A tryptophan lies on a strand of our target, molybdopterin-converting factor subunit 2, with a histidine and two prolines on nearby loops and charged helices alongside. We follow a 94-residue minibinder through substitutions at this site, each step judged against the current lead. The structures and binding effects are all model predictions, and experiments might tell a different story.

Target sequence: MSTNFGLLGAHISAEPISAPDIATAETGAVVLFDGIVRNHDSGRGVKLLTYTAHPSAQQEIERVAADVAAAFPAVRLWCAHRTGPLEIGESAFIVAAASAHRKDAFEAASTCADRVKAEVPIWKEQLHTDDTTTWVGLE

Starting binder: QSKPPEILKERELELNGKPILVSEFVASSGKEKLMVFEKKDRRLRPLQLALKIKENTFEVGGKKANIDVIELLKKHGIELVIKNPKNYKLVKFQ

In silico complex, binder last:
């Protein structure tokens, strides 16, 4: 049985995202980067987190992920970035990498995450409310 | 569910001798937004995001405000507004 290496998918999604099962018998070292929304500012709560993607983002995430997969030919690679409003606990960005050797999977996942953040036109927007009862703008 | 993002209008400008793309678009949320990119080696490097508040006026988004980009757009009739400057890291184009 042969293992198919390369890019399995790269997606900009307005729908909830989750990592597919990408391991095979020959690629049991799996690395998952899961960028989960958290309440992170201890002095201030984040009330709404929204990701905006420029129309070119799908083409750009495909290009970036393909370049990474080509640089790591022994890796099975998949990634997706969520858009729109997200709640605490939802995944904003996922990279999944599988290989026979864990170093390849770690390096591919790290490289993909770094390059997507640097090169794909996706923007994070945080909306806060003050201590008084106010309407958080619908955006 | 929400729609795919759609480009409304794009302009090509220059900042410090480097090509800049200013792209107005409708986000998946239905909100009109503006992104500013440096065009580099067949890539679009994002420099600034802003949310439309009225014609030719956008409020700076994110946590960074690129002052060189803001100044450039002002020269071309696009106002980027920073409502509370102390909430932003002020950065320069580079």
């Amino acid at each position: 049985m042969s293992t198919n290496f390369g890019l399995l998918g790269a997606h900009i999604s307005a729908e909830p995202i989750s990592a597919p099962d990408i391991a095979t018998a020959e690629t049991g070292a799996v690395v998952l980067f899961d960028g989960i929304v958290r309440n992170h500012d201890s002095g201030r709560g984040v009330k709404l987190l929204t990701y905006t993607a420029h129309p070119s983002a799908q083409q750009e995430i495909e290009r970036v992920a393909a370049d990474v997969a080509a640089a790591f030919p022994a890796v099975r690679l998949w990634c997706a970035h969520r858009t729109g409003p997200l709640e605490i606990g939802e995944s904003a960005f996922i990279v999944a990498a599988a290989s026979a050797h864990r170093k390849d999977a770690f390096e591919a996942a790290s490289t993909c995450a770094d390059r997507v953040k640097a090169e794909v036109p996706i923007w994070k927007e945080q909306l806060h409310t003050d201590d008084t009862t106010t309407w958080v703008g619908l955006e | 569910q929400s729609k795919p993002p759609e480009i409304l209008k794009e302009r090509e400008l220059e900042l410090n001798g480097k090509p800049i793309l200013v792209s107005e678009f409708v986000a998946s949320s239905g909100k009109e937004k503006l992104m500013v990119f440096e065009k580099k080696d067949r890539r679009l490097r994002p420099l600034q995001l802003a949310l439309k508040i009225k014609e030719n006026t956008f409020e700076v988004g994110g946590k960074k405000a690129n002052i060189d980009v803001i100044e450039l757009l002002k020269k071309h009739g696009i106002e980027l507004v920073i409502k509370n400057p102390k909430n932003y890291k002020l950065v320069k184009f580079q």

That tryptophan is the target's Trp123, and the binder begins with Met35, Pro46 and Leu49 against it. Binder Phe25 and Phe37 meet target His54, while binder Arg43 pairs with target Glu119.

## Step 1: Positions 25 and 44

Phe25Tyr + Leu44Met is computed to be unfavorable. On the binder's second strand, Phe25 covers target Thr52, His54 and Pro55. Tyrosine leaves them for Trp123 as the binder shifts, perhaps because its hydroxyl fits poorly there. Binder Met44 only grazes the target.

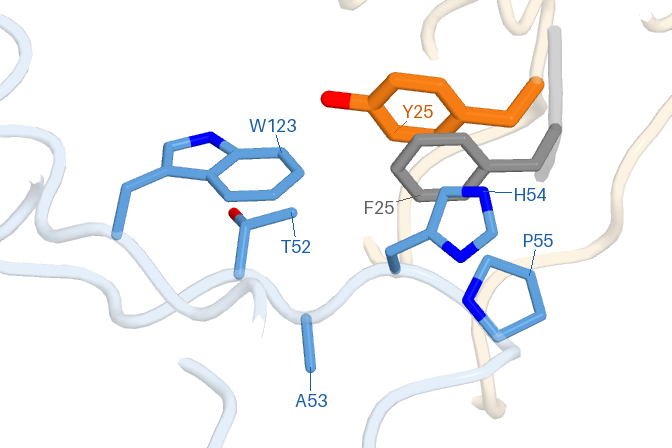
Phe25Tyr near target Thr52, His54, Pro55 and Trp123, with the old side chain gray, the new one orange and target residues blue. Only one of the repeated predictions is pictured each time, with dashes for its possible hydrogen bonds; the discussion ignores those that don't recur across predictions.

## Step 2: Positions 10, 33 and 60

Glu10Thr + Lys33Tyr + Val60Leu is computed to be favorable, and all three carry forward. On the binder's third strand, Lys33 gives up a hydrogen bond to target Thr52 and salt bridges to Glu125 and Glu139. The tyrosine packs against target Trp123 and Trp135 instead, and binder Lys31 picks up Glu125 in the shifted pose.

Burying aromatic surface while retaining a charge pair could explain the gain, though the credit is shared. Binder Thr10 makes no lasting contact, and Leu60 just brushes target Trp135.

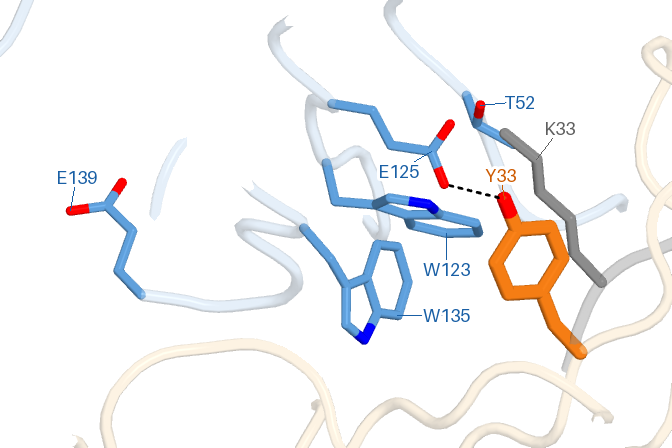
Lys33Tyr among target Thr52, Trp123, Glu125, Trp135 and Glu139.

## Step 3: Positions 25, 33 and 51

Phe25Met + Tyr33Phe + Leu51Ala is computed to be strongly unfavorable, with no reliable placement of the binder. In the current lead, all three positions pack against target rings, including Leu51 on the target's Trp135. Trimming them together may remove too much contact.

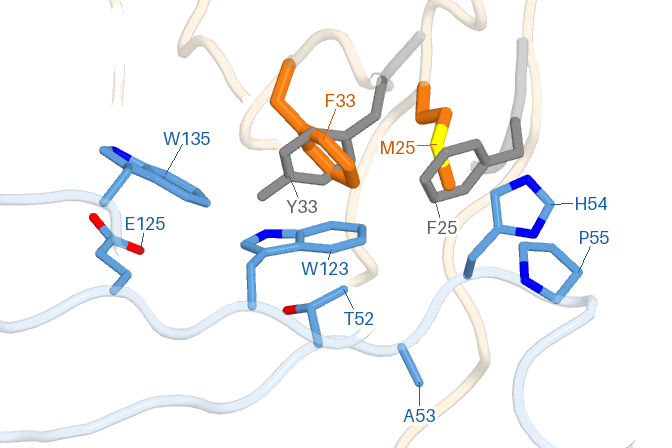
Phe25Met + Tyr33Phe near target His54, Pro55, Trp123 and Trp135.

## Step 4: Positions 6, 27 and 60

For Glu6Val + Ala27Phe + Leu60Phe, the computed effect is very unfavorable, and the docking is uncertain. The original side chains only skim target Pro55, Thr52 and Trp135, respectively. The new rings may lack room, but we have no dependable structure to check.

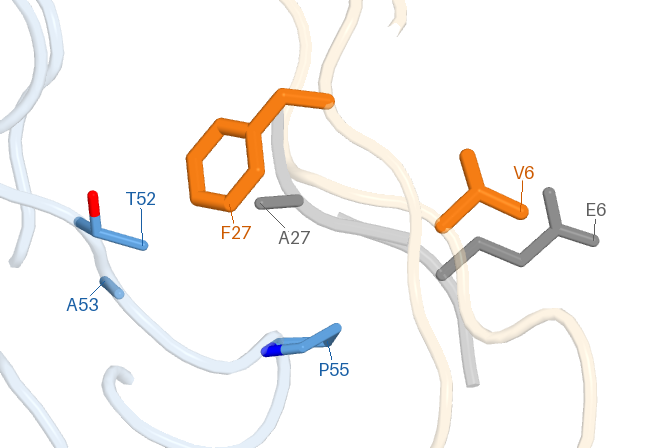
Ala27Phe + Glu6Val beside target Thr52, Ala53 and Pro55.

## Step 5: Positions 27, 33 and 48

Ala27Tyr + Tyr33Phe + Gln48Ile is also computed to be strongly unfavorable, again without a trustworthy complex. Binder Gln48 has little contact to lose. As in step 4, a ring replaces the binder's small Ala27 beside target Thr52, so crowding is one suspect.

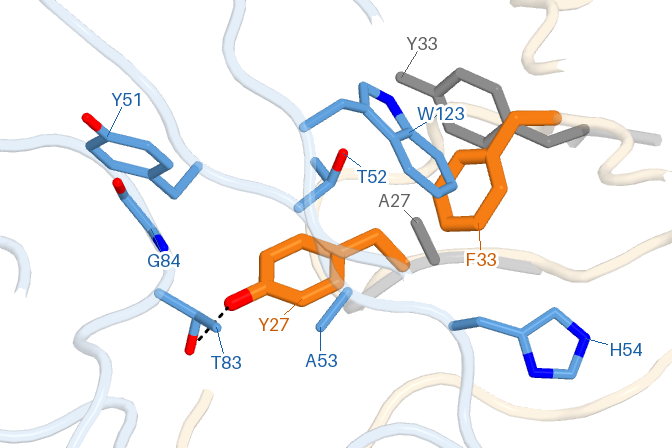
Tyr33Phe + Ala27Tyr near target Tyr51, Thr52, His54 and Trp123.

## Step 6: Positions 25, 27 and 64

The computed result for Phe25Met + Ala27Gly + Lys64His is unfavorable. Binder Met25 keeps target His54 and Trp123 but misses Pro55, and binder Pro46 loses target Pro121. The binder's Ser28 and Ser29 gain hydrogen bonds, which apparently do not compensate. Glycine may also loosen the binder's strand, while His64 stays clear of the target.

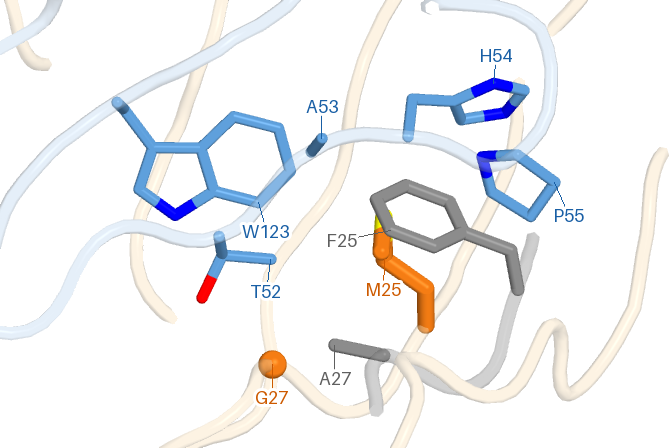
Phe25Met + Ala27Gly near target Thr52, His54, Pro55 and Trp123.

## Step 7: Positions 32 and 48

Glu32Arg + Gln48Met is computed to be neutral, and neither is kept. Binder position 32 has no stable target contact with either charge, and position 48 merely brushes target Leu138 before and after.

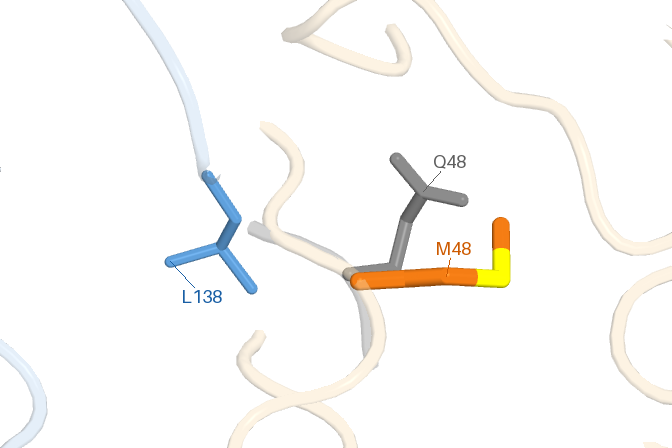
Gln48Met beside target Leu138.

## Step 8: Positions 27 and 43

With Ala27Ile + Arg43Met, the change is computed to be unfavorable. Binder Ile27 makes fuller contact with target Thr52. On the binder's fourth strand, Met43 lies against target Arg63 and Glu119 but cannot form arginine's salt bridge to Glu119. That pairing may be worth more than relief from the like charges of target Arg63 and Arg115.

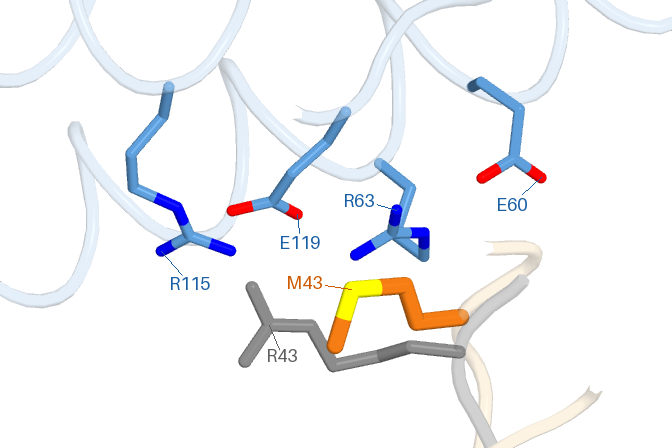
Arg43Met among target Glu60, Arg63, Arg115 and Glu119.

## Step 9: Positions 35 and 37

Met35Ala + Phe37Met is computed to be strongly favorable, giving us a new lead. Both sit on the binder's third strand, where the old side chains each press on target His54 and Pro121. Now Met37 covers that pair, and Ala35 touches only target Trp123.

Binder Phe25 and Tyr33 lose target Trp123, but Phe25 regains Thr52, and the backbone of binder Arg42 hydrogen-bonds to target Arg63. Less bulk in the middle plausibly lets the surfaces settle together, although we cannot separate the two substitutions.

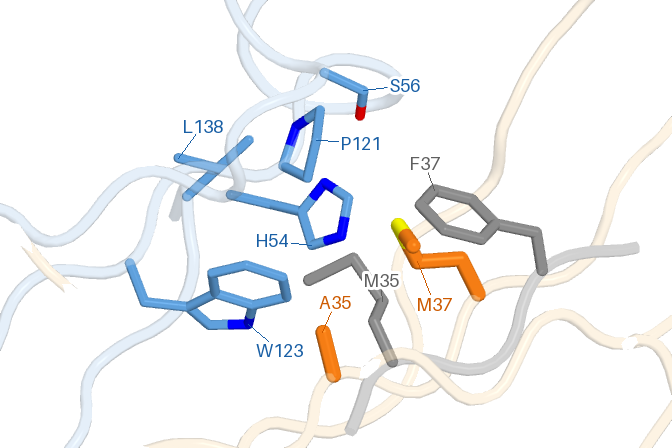
Met35Ala + Phe37Met facing target His54, Pro121 and Trp123.

## Step 10: Positions 5, 49 and 61

Pro5Ser + Leu49Ile + Gly61Leu makes little computed difference, so the current lead stands. Binder Ser5 has a lighter touch on target Pro55. Binder Ile49 keeps target Trp123 but releases Trp135, which the binder's Leu61 now covers. The losses and gain may cancel.

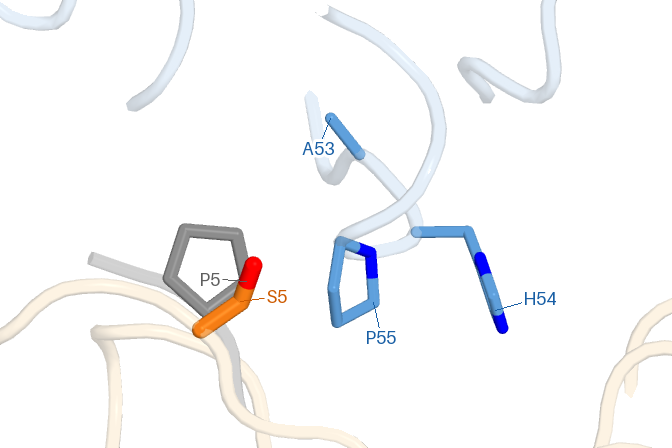
Pro5Ser beside target Ala53, His54 and Pro55.

## Step 11: Positions 43 and 79

Arg43Tyr + Glu79Lys is computed to be markedly unfavorable. Binder Tyr43 still rests on target Arg63 and Glu119, but without a salt bridge. Binder Met37 also loses target Pro121, and binder Leu44 loses target Glu60. Since position 79 lies outside the interface, removing the arginine is the likelier cause.

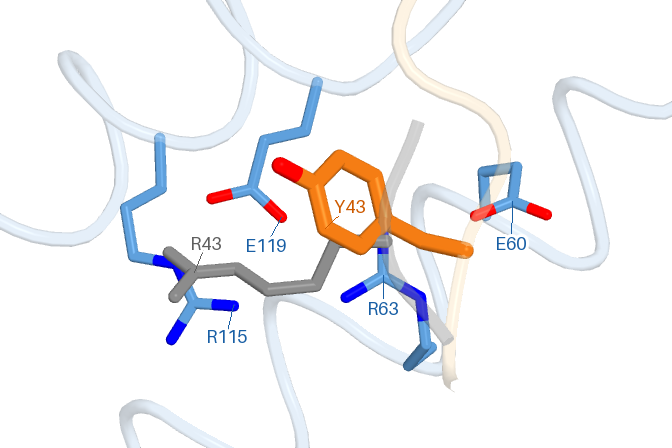
Arg43Tyr among target Glu60, Arg63, Arg115 and Glu119.

## Step 12: Positions 32, 33 and 63

Glu32Arg + Tyr33Phe + Lys63Tyr is computed to be favorable and becomes the current lead. Binder Tyr33 has been packing only on target Thr52, and phenylalanine reaches Trp135 as well. In a binder loop, Tyr63 packs against target Val136, where lysine only grazed Ser42. Binder Arg32 remains out of contact.

The backbones of binder Leu49 and Gly61 also gain hydrogen bonds to target Trp135, suggesting a closer fit along that strand. Tyr33Phe appeared in steps 3 and 5 too, a reminder that a group's outcome need not describe each member.

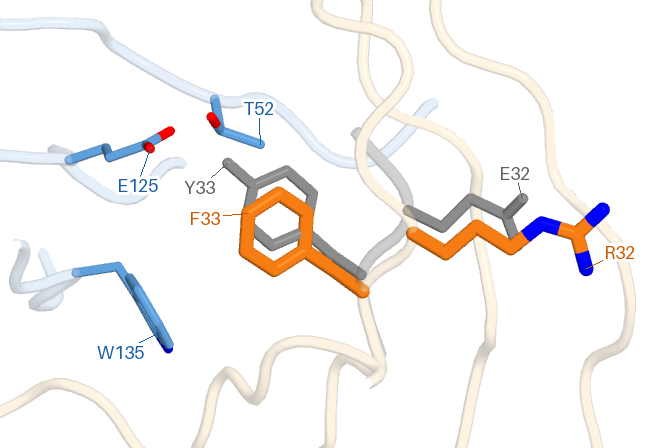
Tyr33Phe + Glu32Arg near target Thr52, Glu125 and Trp135.

## Step 13: Positions 37 and 51

The pair Met37Tyr + Leu51Lys is computed to be strongly unfavorable. Binder Lys51 keeps target Trp135 and adds a salt bridge to Glu125. Binder Tyr37 retains target His54 and Pro121, yet binder Pro46 comes away from Pro121 and Trp123. A rigid ring at 37 may prop the surfaces apart.

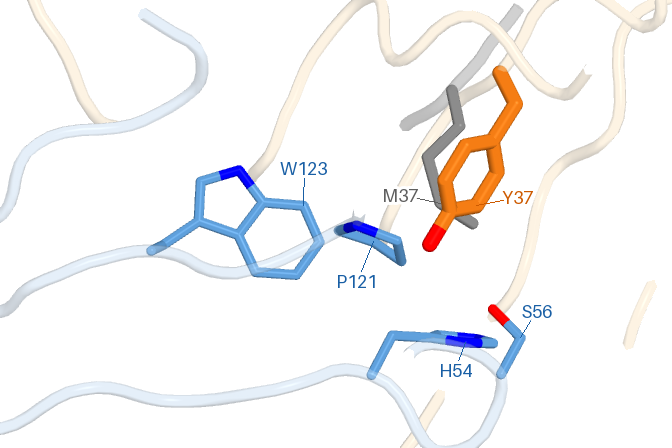
Met37Tyr facing target His54, Ser56, Pro121 and Trp123.

## Step 14: Positions 33, 55 and 60

Phe33Lys + Glu55Asp + Leu60Val is computed to be roughly neutral and is not adopted. Binder Lys33 trades packing on target Trp135 for a hydrogen bond to Thr52 and a salt bridge to Glu125. Binder Lys31 loses that glutamate, and Leu49 moves off target Trp135. With binder Asp55 and Val60 out of contact, position 33 seems to allow either a polar or an aromatic solution.

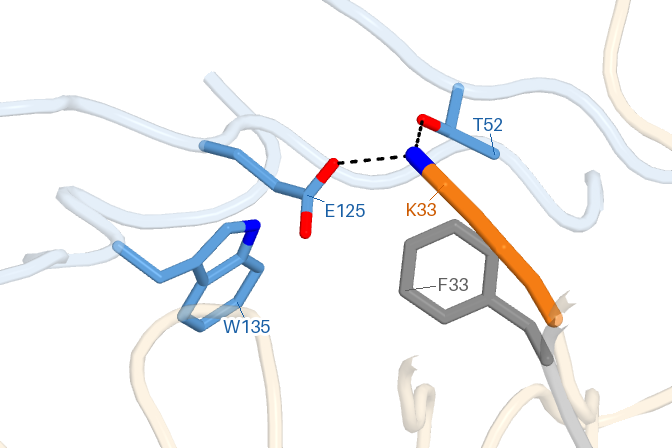
Phe33Lys among target Thr52, Glu125 and Trp135.

## Step 15: Positions 31, 43 and 59

A very unfavorable effect is computed for Lys31Leu + Arg43Tyr + Glu59Leu. The binder loses its salt bridges from position 31 to target Glu125 and from position 43 to target Glu119, and it shifts on the surface. Binder Leu59 only skims target Thr134 and Trp135, probably a poor exchange for the charge pairs.

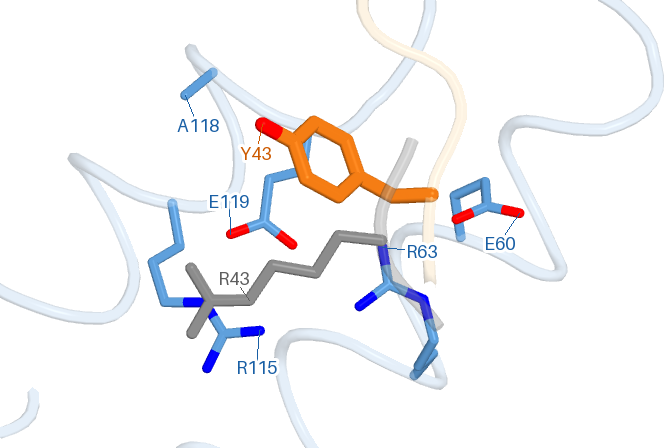
Arg43Tyr near target Arg63, Arg115, Ala118 and Glu119.

## Step 16: Positions 37 and 45

Met37Phe + Arg45Lys is computed to be strongly unfavorable. Binder Lys45 loses only a faint contact with target Ala118. The restored Phe37 still meets target His54 and Pro121, but the binder's Arg42, Leu44 and Pro46 lose their respective contacts with target Arg63, Glu60 and Trp123, in Arg42's case the backbone hydrogen bond. As in step 13, a ring appears to fit less well than flexible methionine.

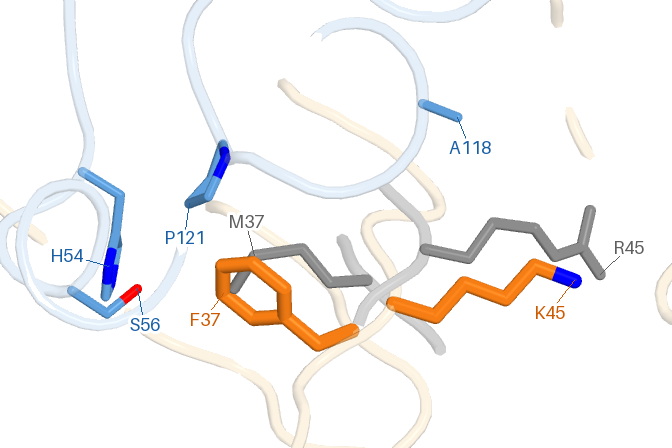
Met37Phe + Arg45Lys near target His54, Ser56, Ala118 and Pro121.

## Step 17: Positions 25, 43 and 46

Phe25Trp + Arg43Gln + Pro46Asn gives a computed result that is highly unfavorable. Binder Trp25 spreads onto target Ala53 and Trp123, but Gln43 cannot form the salt bridge to target Glu119. Binder Asn46 hydrogen-bonds to the backbone of target Val120 while giving up proline's packing on Glu119 and Pro121. The backbone hydrogen bonds to target Trp135 disappear too, so the added contacts may come at the expense of overall fit.

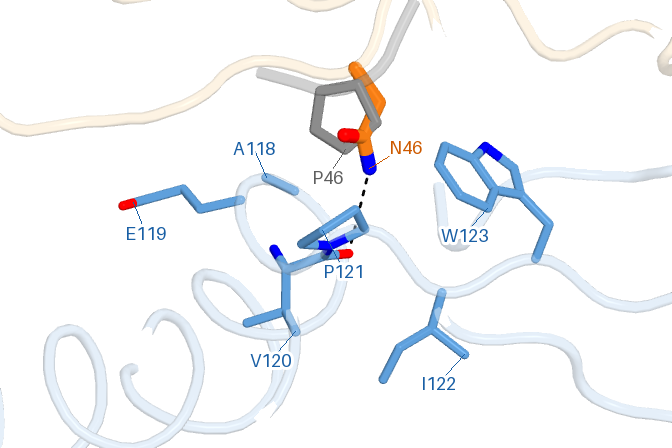
Pro46Asn beside target Glu119, Val120, Pro121 and Trp123.

## Step 18: Positions 6, 25 and 43

Glu6Pro + Phe25Ile + Arg43Glu is computed to be severely unfavorable, and no credible docked arrangement emerges. Binder Glu43 would put a negative charge beside target Glu119, Ile25 removes the ring from the target's His54 loop, and Pro6 may distort the binder's first strand. Any of these could contribute.

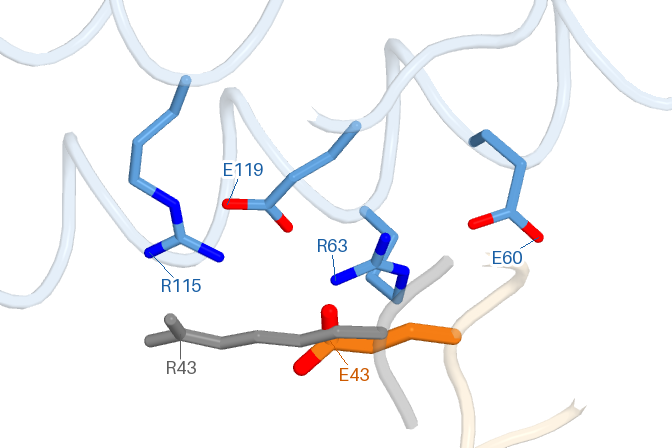
Arg43Glu with target Glu60, Arg63, Arg115 and Glu119.

## Step 19: Positions 5, 31 and 44

Pro5Phe + Lys31Arg + Leu44Ile is computed to be unfavorable. Binder Phe5 adds target His54 to its Pro55 contact, Arg31 keeps the salt bridge to target Glu125, and Ile44 stays on target Glu60. These local contacts do not explain the result, though the binder's backbone hydrogen bonds to target Trp135 are lost.

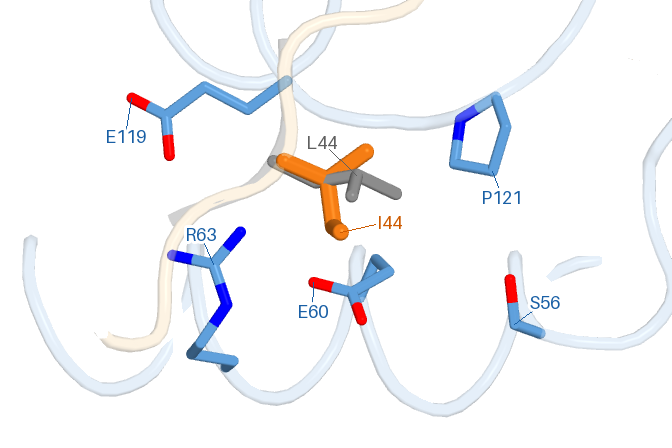
Leu44Ile near target Ser56, Glu60 and Arg63.

## The resulting binder

The best design is the lead from step 12. It differs from the start by Glu10Thr + Glu32Arg + Lys33Phe + Met35Ala + Phe37Met + Val60Leu + Lys63Tyr. It is computed to be far more favorable, with a confidently modelled interface.

Final binder: QSKPPEILKTRELELNGKPILVSEFVASSGKRFLAVMEKKDRRLRPLQLALKIKENTFELGGYKANIDVIELLKKHGIELVIKNPKNYKLVKFQ

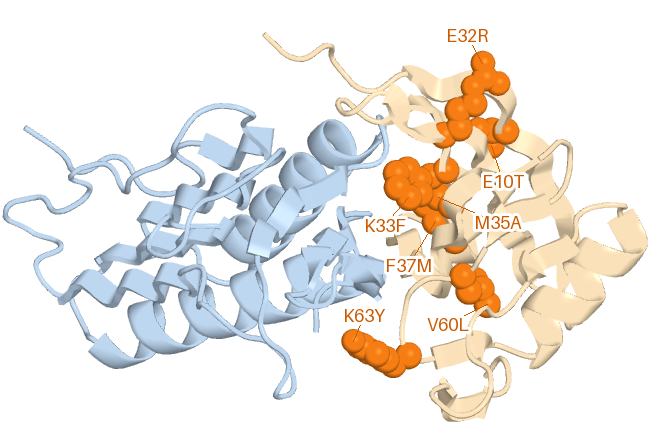
The final complex, with the target pale blue, the binder pale orange and side chains that differ from the start as orange spheres.

## What this target wants

The predictions favor a close-fitting nonpolar center, with the caution that every step changes several residues. On the binder, that means Phe25 over target Thr52, His54 and Pro55, a small Ala35 against target Trp123, and a flexible Met37 on target His54 and Pro121. Binder Pro46 and Leu49 complete the packing around target Trp123.

Along the target's Trp135 strand, the favored binder has Phe33 and Leu51 on the tryptophan and Tyr63 on target Val136, although lysine is a comparable option at 33. At the edges, the predictions favor positive side chains facing glutamates: binder Lys31 with target Glu125, and especially binder Arg43 with target Glu119.

The changes to avoid, on this computed evidence, are aromatic rings at binder positions 27 and 37 and replacements for Phe25 or Arg43. An added contact is not expected to help if it disturbs the packing around it.